# Reading a nanobody interface on a bacterial GNAT acetyltransferase

The starting design is a 112-residue nanobody (VHH), modelled with all three CDRs and some framework against a bacterial GNAT family N-acetyltransferase.

Target sequence: MLSVTRLHTDRLIGTSLSAEDFDDLCNMHQEPRVMATLGGLRSAEQTQRFLRENLDHWEKYGYGIWVFRDQTAKRFVGRGGLRNVTLGDKNEVEVVYAVMAEFWNKGVATEIATVSLKVAFERVGMENIVAFTLPTNWPSRRVMEKVGLRYERDIDHAGLPHVLYRIKREKYRIA

Starting nanobody: EVQLVESGGGLVQAGGSLRLSCVASGINIELSILAWYRQPPGNERDWVATIYRDIRRYADSVKGRFTVSRDNAKNTLYLQMNSLEPEDTATYYCWDYFIDIWGQGTLVTVSS

Co-folded model of the target and the binder:
Amino acid sequence: MLSVTRLHTDRLIGTSLSAEDFDDLCNMHQEPRVMATLGGLRSAEQTQRFLRENLDHWEKYGYGIWVFRDQTAKRFVGRGGLRNVTLGDKNEVEVVYAVMAEFWNKGVATEIATVSLKVAFERVGMENIVAFTLPTNWPSRRVMEKVGLRYERDIDHAGLPHVLYRIKREKYRIA
Amino acid sequence: EVQLVESGGGLVQAGGSLRLSCVASGINIELSILAWYRQPPGNERDWVATIYRDIRRYADSVKGRFTVSRDNAKNTLYLQMNSLEPEDTATYYCWDYFIDIWGQGTLVTVSS
């Protein structure tokens, strides 16, 4: 198991998603503040489906969603990582993140996205990472900008206008 | 259980109307992005309409004829289809974007 399954940031430990994360994911998926921009609350059955689909992604691609815990108290903080997605007729890899509400406005989503990009570019050797969201999702857009993604274009996704951000590998290490 | 179930399809004459329903179970549709797609016989699935909160969007081919709506109390998505044309013949599916589930579909046949 190479270094992509266990990640360290200044404050967090990330581990590749596993079946042992089910209870923490259920708790996250029952938190209204977190789920308001993710389609609403999810049942235990929906969380099991989420877990299975993302475990399958890990098996197929060797990367996926990590679960993050703070280094000190080992509290569940959130989930995030890299997911294959089709936008229109193009295959992309998106960076995603969701953080428990008590950890908002503390740079945690930025840490998760940053380490995910590090894996994408330095370990897997990807050329491009995207993120996209509804234009009104300013908190997510600010995270995208902070980690170096830049607005590229508007897209229609699921019949709604979205904003697409991208970072290319050649821009990743520019200081 | 988590599912979307479409109903209201059938045979209708050109120029007629139908209303499709999509009843969600185990899902709260109020905060989700919900869409209607259709698959004409022998073709790929095409986007028809989307509803998200107060936003409604439509494919050019159905604008002015179709209306998407939602009843949160009944946890039901609707598609009102007016001025139906034979090219509207398809199996119609509802879809939840966030959890990526599809209904089983309901067949609409528009005769000329």

Numbering is sequential along each chain, with no antibody scheme applied. Every structure and binding outcome here is computed, not measured.

The binder's Leu31 and Phe98 rest on the target loop from Thr37 to Gly40, and its Arg53 hydrogen bonds to the backbone of nearby Ala36. Binder residues Ile33, Trp47, Thr50, Tyr52, Arg57, Trp95 and Tyr97 gather around the target stretch from Asp156 to Leu160. The binder's Val2 and Ile101 lie against a target helix bearing Glu45, Gln46 and Arg49.

Each variant is built from and compared with the reference, meaning the best design so far.

## N28D, I29L and F98Y

Q: How would N28D, I29L and F98Y change the binder's engagement with the target?

A: Predicted engagement is about unchanged, so the starting design remains the reference. In CDR1, position 28 only grazes the target and position 29 makes no consistent contact. In CDR3, Tyr98 covers the target's Thr37, Leu38 and Gly39 as phenylalanine does. The binder gains a backbone hydrogen bond from Gly26 to target Gln46, but loses the one from Arg53 to target Ala36.

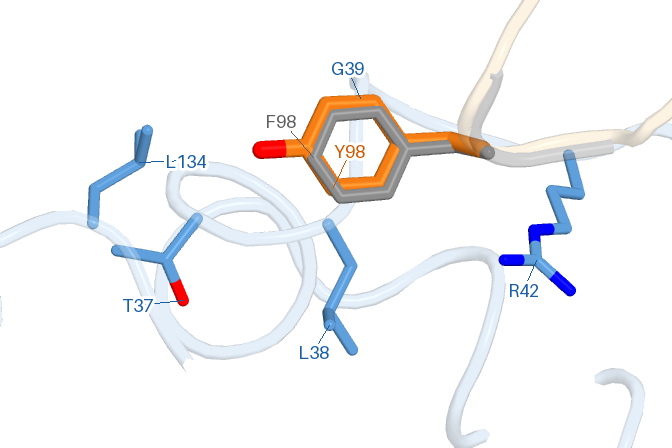
F98Y beside target Thr37, Leu38 and Gly39, with the old side chain gray, the new one orange and target residues blue. Each close-up shows one of several predicted models, with close polar atoms joined by dashes; some don't hold up in repeat predictions, and the text doesn't count them.

## R57Y, W95A and F98T

Q: How do R57Y, W95A and F98T change affinity for the target?

A: They probably lower it sharply: no reliable pose is predicted, and the variant is dropped. In the reference, Arg57 forms a salt bridge with target Asp156, Trp95 leans on target Ala158, and Phe98 covers the target's Thr37 loop. Removing both CDR3 rings may cost too much packing, though no substitution is isolated.

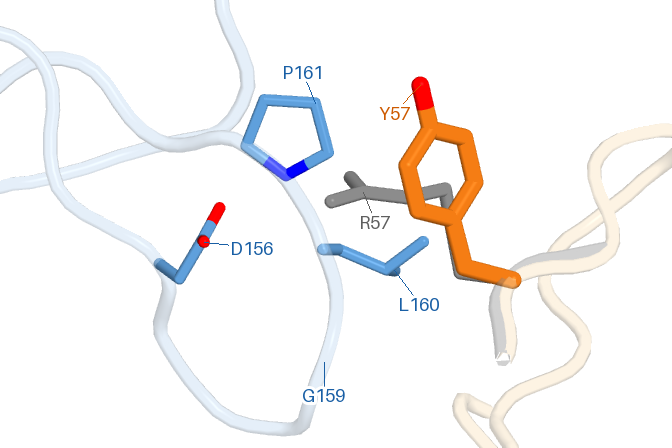
R57Y near target Asp156, Gly159 and Leu160, with the variant laid onto the reference pose.

## R53Q, F98Y and I99F

Q: Tag the variant with R53Q, F98Y and I99F: better, worse or tie?

A: Much worse in the prediction, with no dependable placement, so the reference stays. The variant removes the arginine that bonds to target Ala36 and puts a ring where Ile99 skims target Arg42, Gln46 and Arg49. F98Y appeared in the earlier tie, making the other two substitutions likelier suspects.

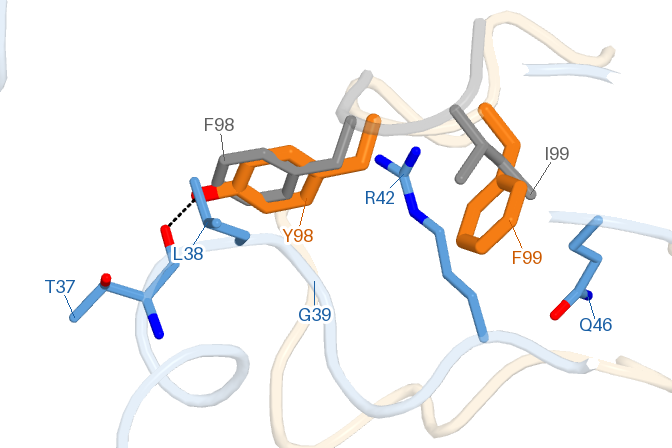
F98Y and I99F near target Thr37, Leu38, Gly39, Arg42 and Gln46.

## R57T

Q: Suppose someone swapped in R57T. Would that be an upgrade for binding?

A: Yes, a predicted upgrade, and it becomes the reference. This CDR2 position trades its salt bridge with target Asp156 for a hydrogen bond to the backbone of target Gly159. The binder's Tyr97 also switches its hydrogen bond from target His157 to His162. A short hydroxyl side chain may suit this turn better than a long, flexible arginine, since exposed salt bridges often contribute little.

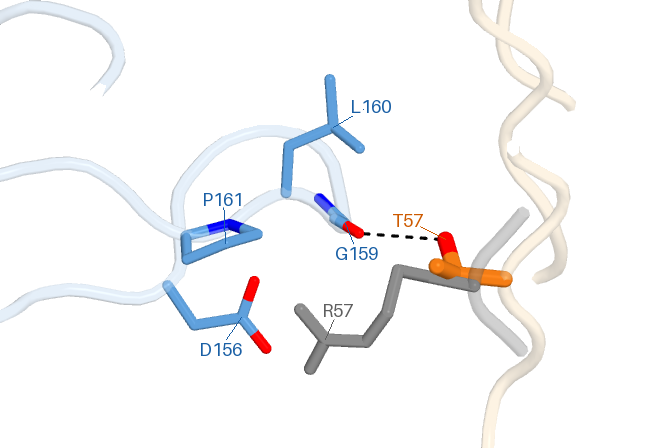
R57T beside target Asp156, Gly159 and Leu160.

## T57R, F98W and I99F

Q: Gain, loss or no change from T57R, F98W and I99F?

A: A large predicted loss, without a trustworthy pose, and nothing is kept. The variant gives up the threonine that bonds to target Gly159 and enlarges neighbouring CDR3 residues that sit on the target loop from Thr37 to Arg42. Arginine at 57 has supported a pose before, so crowding in CDR3 is a plausible contributor.

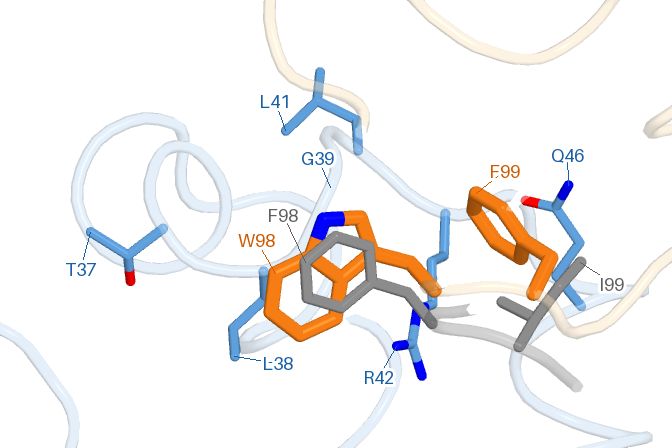
F98W and I99F near target Thr37, Leu38, Gly39 and Arg42.

## G26S, I99Q and I101W

Q: Categorise G26S, I99Q and I101W together: affinity-enhancing, affinity-reducing or affinity-neutral?

A: Affinity-enhancing, as modelled, and all three enter the reference. Ser26 remains at the rim, and Gln99 lies against target Arg42 as isoleucine did. At CDR3 position 101, isoleucine packs only on target Arg49, whereas tryptophan also covers Gln46 and hydrogen bonds to Glu53. Its broad ring plausibly suits these long helix side chains.

The binder's N-terminus shifts too. Its backbone bonds to target Glu45 give way to one from Val2 to target Arg49, and Glu1 forms salt bridges with target Arg49 and Arg52.

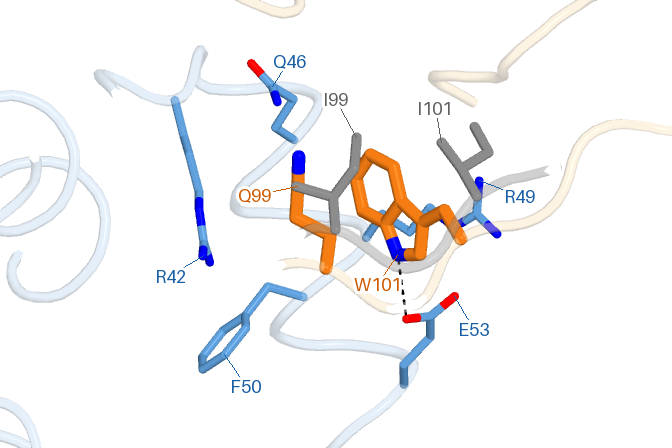
I101W and I99Q near target Arg42, Gln46, Arg49 and Glu53.

## S26D, Y97N and F98M

Q: How would S26D, Y97N and F98M change engagement?

A: Predicted engagement weakens greatly, no convincing pose emerges, and the reference holds. Position 26 is peripheral here, but Tyr97 lies against target His157 and His162, and Phe98 covers the target's Thr37 loop. Asparagine and methionine cannot reproduce those flat aromatic faces, which may explain the result.

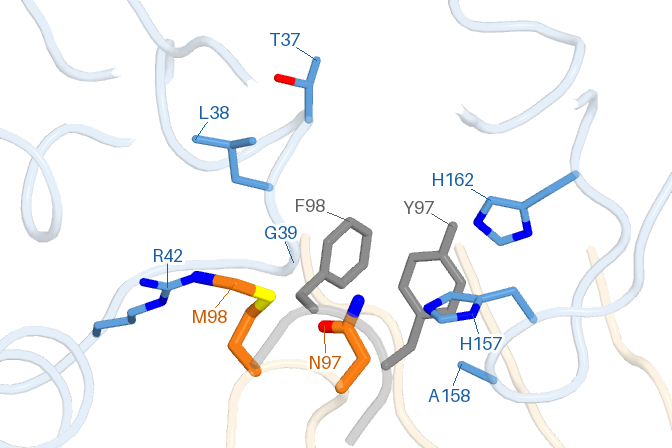
F98M and Y97N near target Thr37, Leu38, Gly39, His157 and His162.

## I27R, T50E and F98Y

Q: How do I27R, T50E and F98Y change affinity?

A: They probably lower it greatly, and the variant is discarded with its pose uncertain. Ile27 only brushes target Gln46, and Tyr98 can keep phenylalanine's contacts. Thr50 in CDR2, however, hydrogen bonds to the backbone of target Ala158 and touches Leu160. A longer, charged glutamate may fit poorly there, although Arg27 could also be responsible.

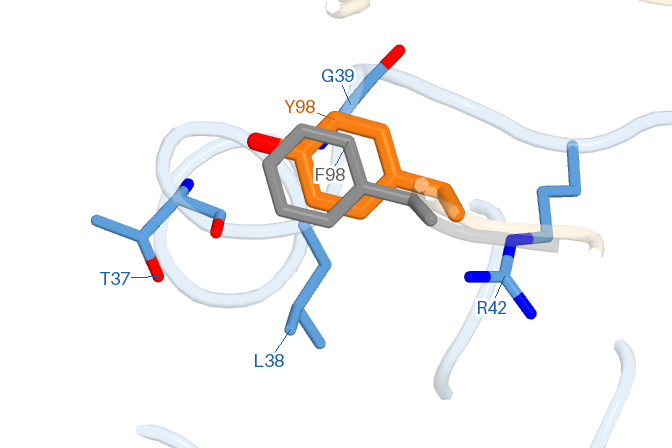
F98Y near target Thr37, Leu38 and Gly39, with the variant laid onto the reference pose.

## S26Q, L31F and T50A

Q: Tag the variant with S26Q, L31F and T50A: better, worse or tie?

A: Far worse by prediction, with no settled pose, so the reference is retained. Alanine lacks the hydroxyl that lets Thr50 bond to target Ala158. Meanwhile, position 26 grows at the rim and phenylalanine adds bulk where Leu31 meets target Gly39 and Gly40. Their effects cannot be separated here.

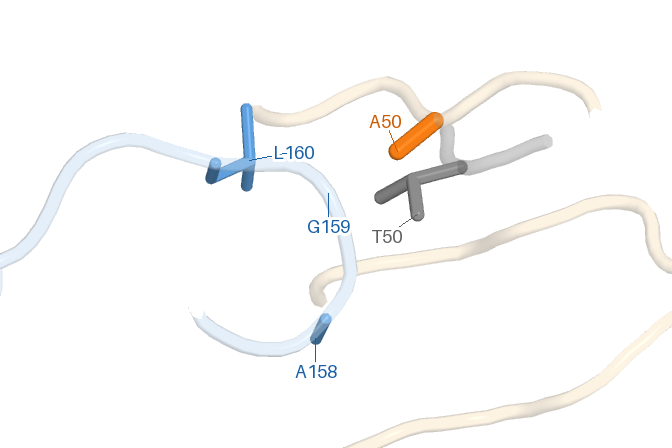
T50A beside target Ala158, Gly159 and Leu160.

## L31I, I33Y and I55L

Q: Suppose someone swapped in L31I, I33Y and I55L. Would binding improve?

A: No, this is a steep predicted downgrade with no credible pose, and it is set aside. In the reference, Leu31 rests on the target's glycine pair, Ile33 meets target Leu160, and Ile55 just reaches that leucine. Tyrosine at 33 is the biggest change and may overfill the space, but altered branching at 31 could matter too.

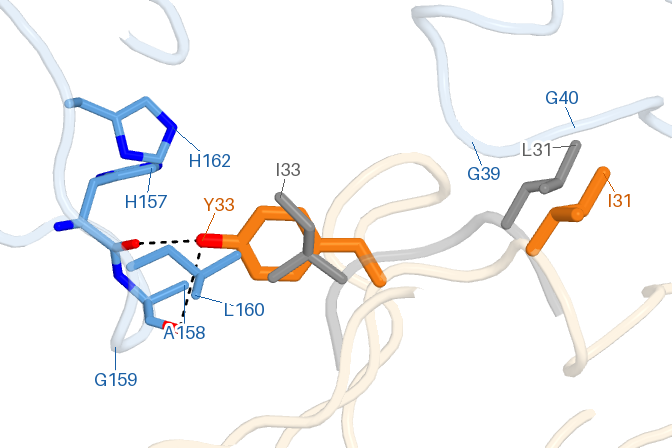
I33Y and L31I near target Gly39, Gly40 and Leu160.

## N28D, I29L and S32G

Q: Gain, loss or no change from N28D, I29L and S32G?

A: A predicted gain, and this variant becomes the reference. The contacts do not explain it: positions 28 and 32 still only graze the target near Gly39, and 29 has no regular partner. Glycine may let CDR1 settle differently, but S32G is not tested alone.

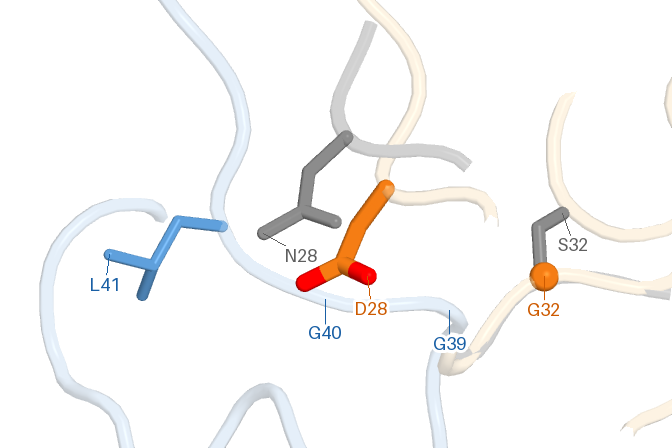
N28D and S32G near target Gly39, Gly40 and Leu41.

## L31T

Q: Categorise L31T: affinity-enhancing, affinity-reducing or affinity-neutral?

A: Affinity-reducing in the model, so Leu31 stays. Threonine hydrogen bonds to the backbone of target Gly39 but loses leucine's packing on Gly39 and Gly40. Glycines leave a flat stretch of backbone exposed, and covering it appears to be worth more than the new bond.

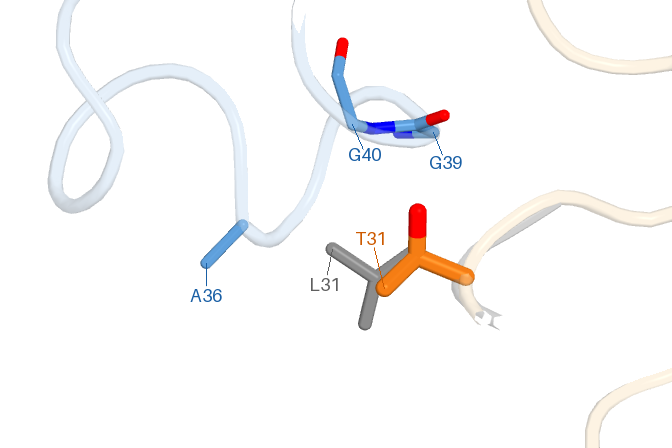
L31T beside target Ala36, Gly39 and Gly40.

## W101I

Q: How would W101I change engagement?

A: It weakens predicted engagement, so Trp101 stays. Isoleucine still touches target Arg49 but no longer covers Gln46. The binder's Glu1 and Val2 also lose their hold on target Arg49, and new packing by its Tyr97 and Gln99 does not compensate. Tryptophan therefore seems to both cover the helix and help seat the binder's N-terminus.

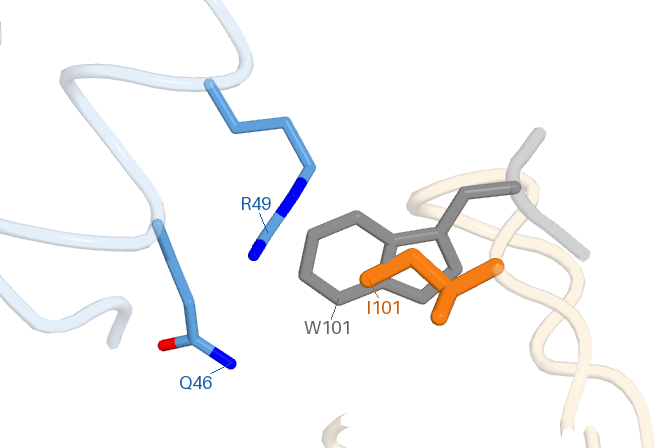
W101I beside target Gln46 and Arg49.

## Y52W, Y97R and F98Y

Q: How do Y52W, Y97R and F98Y change affinity?

A: They probably lower it a great deal, and the reference is unchanged. Trp52 keeps tyrosine's contacts with target Leu134 and Leu160, and Tyr98 keeps phenylalanine's. Arg97 still hydrogen bonds to target His162 but no longer packs against it, while the binder's Glu1 loses target Arg49. The missing ring at 97 is a reasonable, unproven explanation.

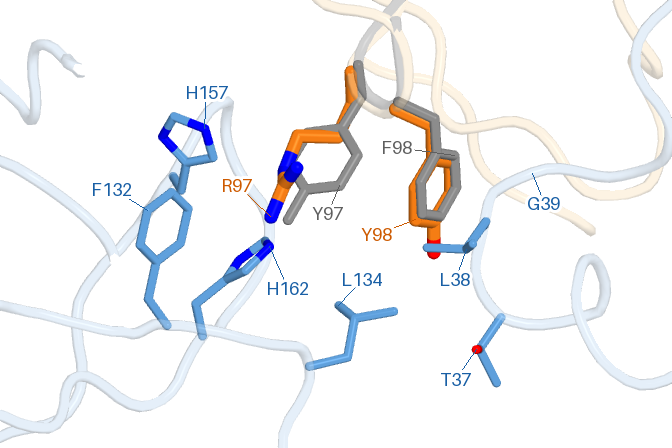
F98Y and Y97R near target Thr37, Leu38, Gly39, His157 and His162.

## S26Q, L31F and Y97E

Q: Tag the variant with S26Q, L31F and Y97E: better, worse or tie?

A: Much worse as computed, so it is not adopted. Gln26 keeps the backbone bond that Ser26 now makes to target Gln46 and adds contacts with Ser43 and Glu45. Phe31 still covers the target's glycines. Glu97, like arginine, bonds to target His162 without packing on it, again suggesting that a hydrogen bond alone cannot replace tyrosine.

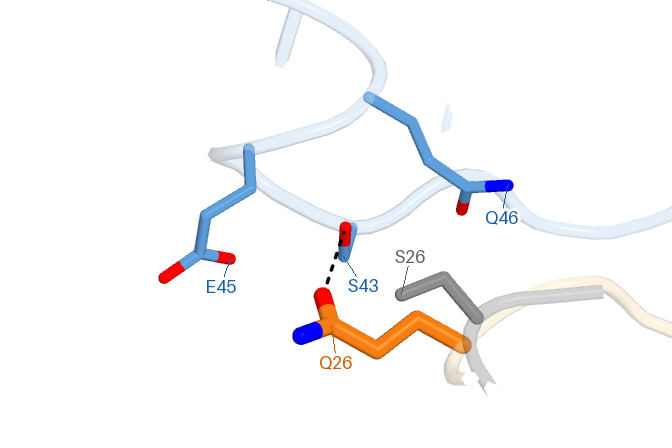
S26Q beside target Ser43, Glu45 and Gln46.

## S26G, G32S and W101I

Q: Suppose someone swapped in S26G, G32S and W101I. Would that be an upgrade?

A: No, it is a large predicted downgrade, and the reference stands. Positions 26 and 101 both stop packing on target Gln46, Ser32 stays marginal, and the binder's Glu1 loses its salt bridges to target Arg49 and Arg52. The drop exceeds that of W101I alone, suggesting that Ser26, Gly32 or both also help.

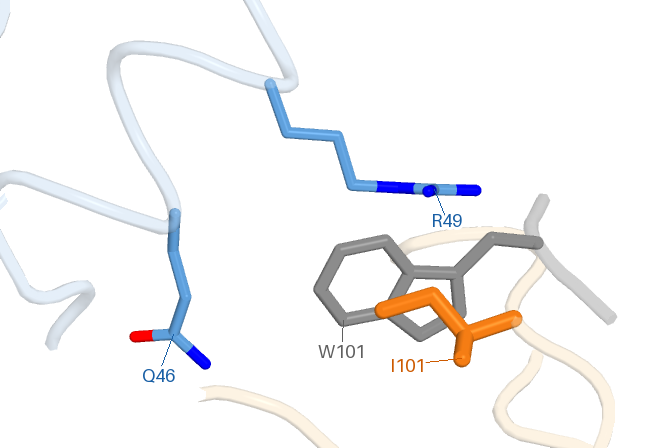
W101I near target Gln46 and Arg49.

## W95F

Q: Gain, loss or no change from W95F?

A: Essentially no predicted change, so Trp95 is retained. The smaller CDR3 ring only just reaches target Ala158. The binder loses Trp47's hydrogen bond to that residue and Ser26's contacts with target Gln46. New contacts from its Ile27 and Asp28 to target Leu41, and Ile33 to target Leu134, may balance this.

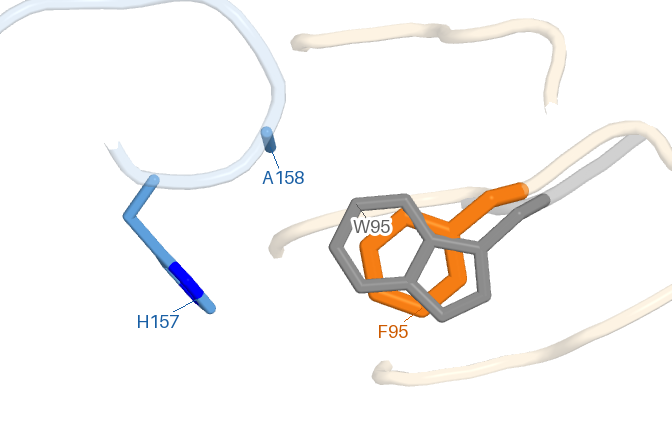
W95F beside target His157 and Ala158.

## The final design and what the target wants

The best design carries G26S, N28D, I29L, S32G, R57T, I99Q and I101W. It is predicted to bind far better than the start, with a confidently modelled interface.

Final nanobody: EVQLVESGGGLVQAGGSLRLSCVASSIDLELGILAWYRQPPGNERDWVATIYRDIRTYADSVKGRFTVSRDNAKNTLYLQMNSLEPEDTATYYCWDYFQDWWGQGTLVTVSS

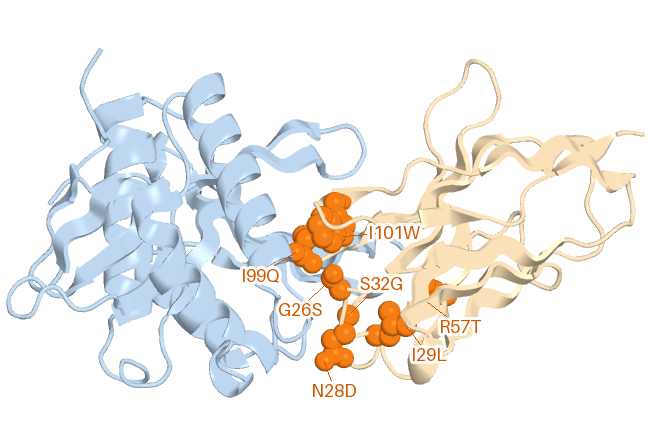
The final complex, with the target pale blue, the binder pale orange and side chains that differ from the start shown as orange spheres.

On the target helix, the predictions favor tryptophan at binder position 101 over Gln46 and Arg49, with the binder's acidic Glu1 reaching target Arg49 and Arg52. On the target loop from Thr37 to Gly40, they favor hydrophobic cover from the binder's Leu31 and Phe98.

Around target His157 to His162, they favor threonine at binder position 57 for a backbone hydrogen bond. Less directly, they support keeping the binder's Thr50 against that backbone, Ile33 and Tyr52 on Leu160, and Tyr97 against the histidines. Either tryptophan or phenylalanine serves at binder position 95.

The predictions argue against shrinking the binder's Trp101 or trading Leu31's packing for a hydrogen bond. Replacing its Thr50 or Tyr97, or putting a ring at 33 or 99, also looks risky, though those substitutions appear only in combination with others.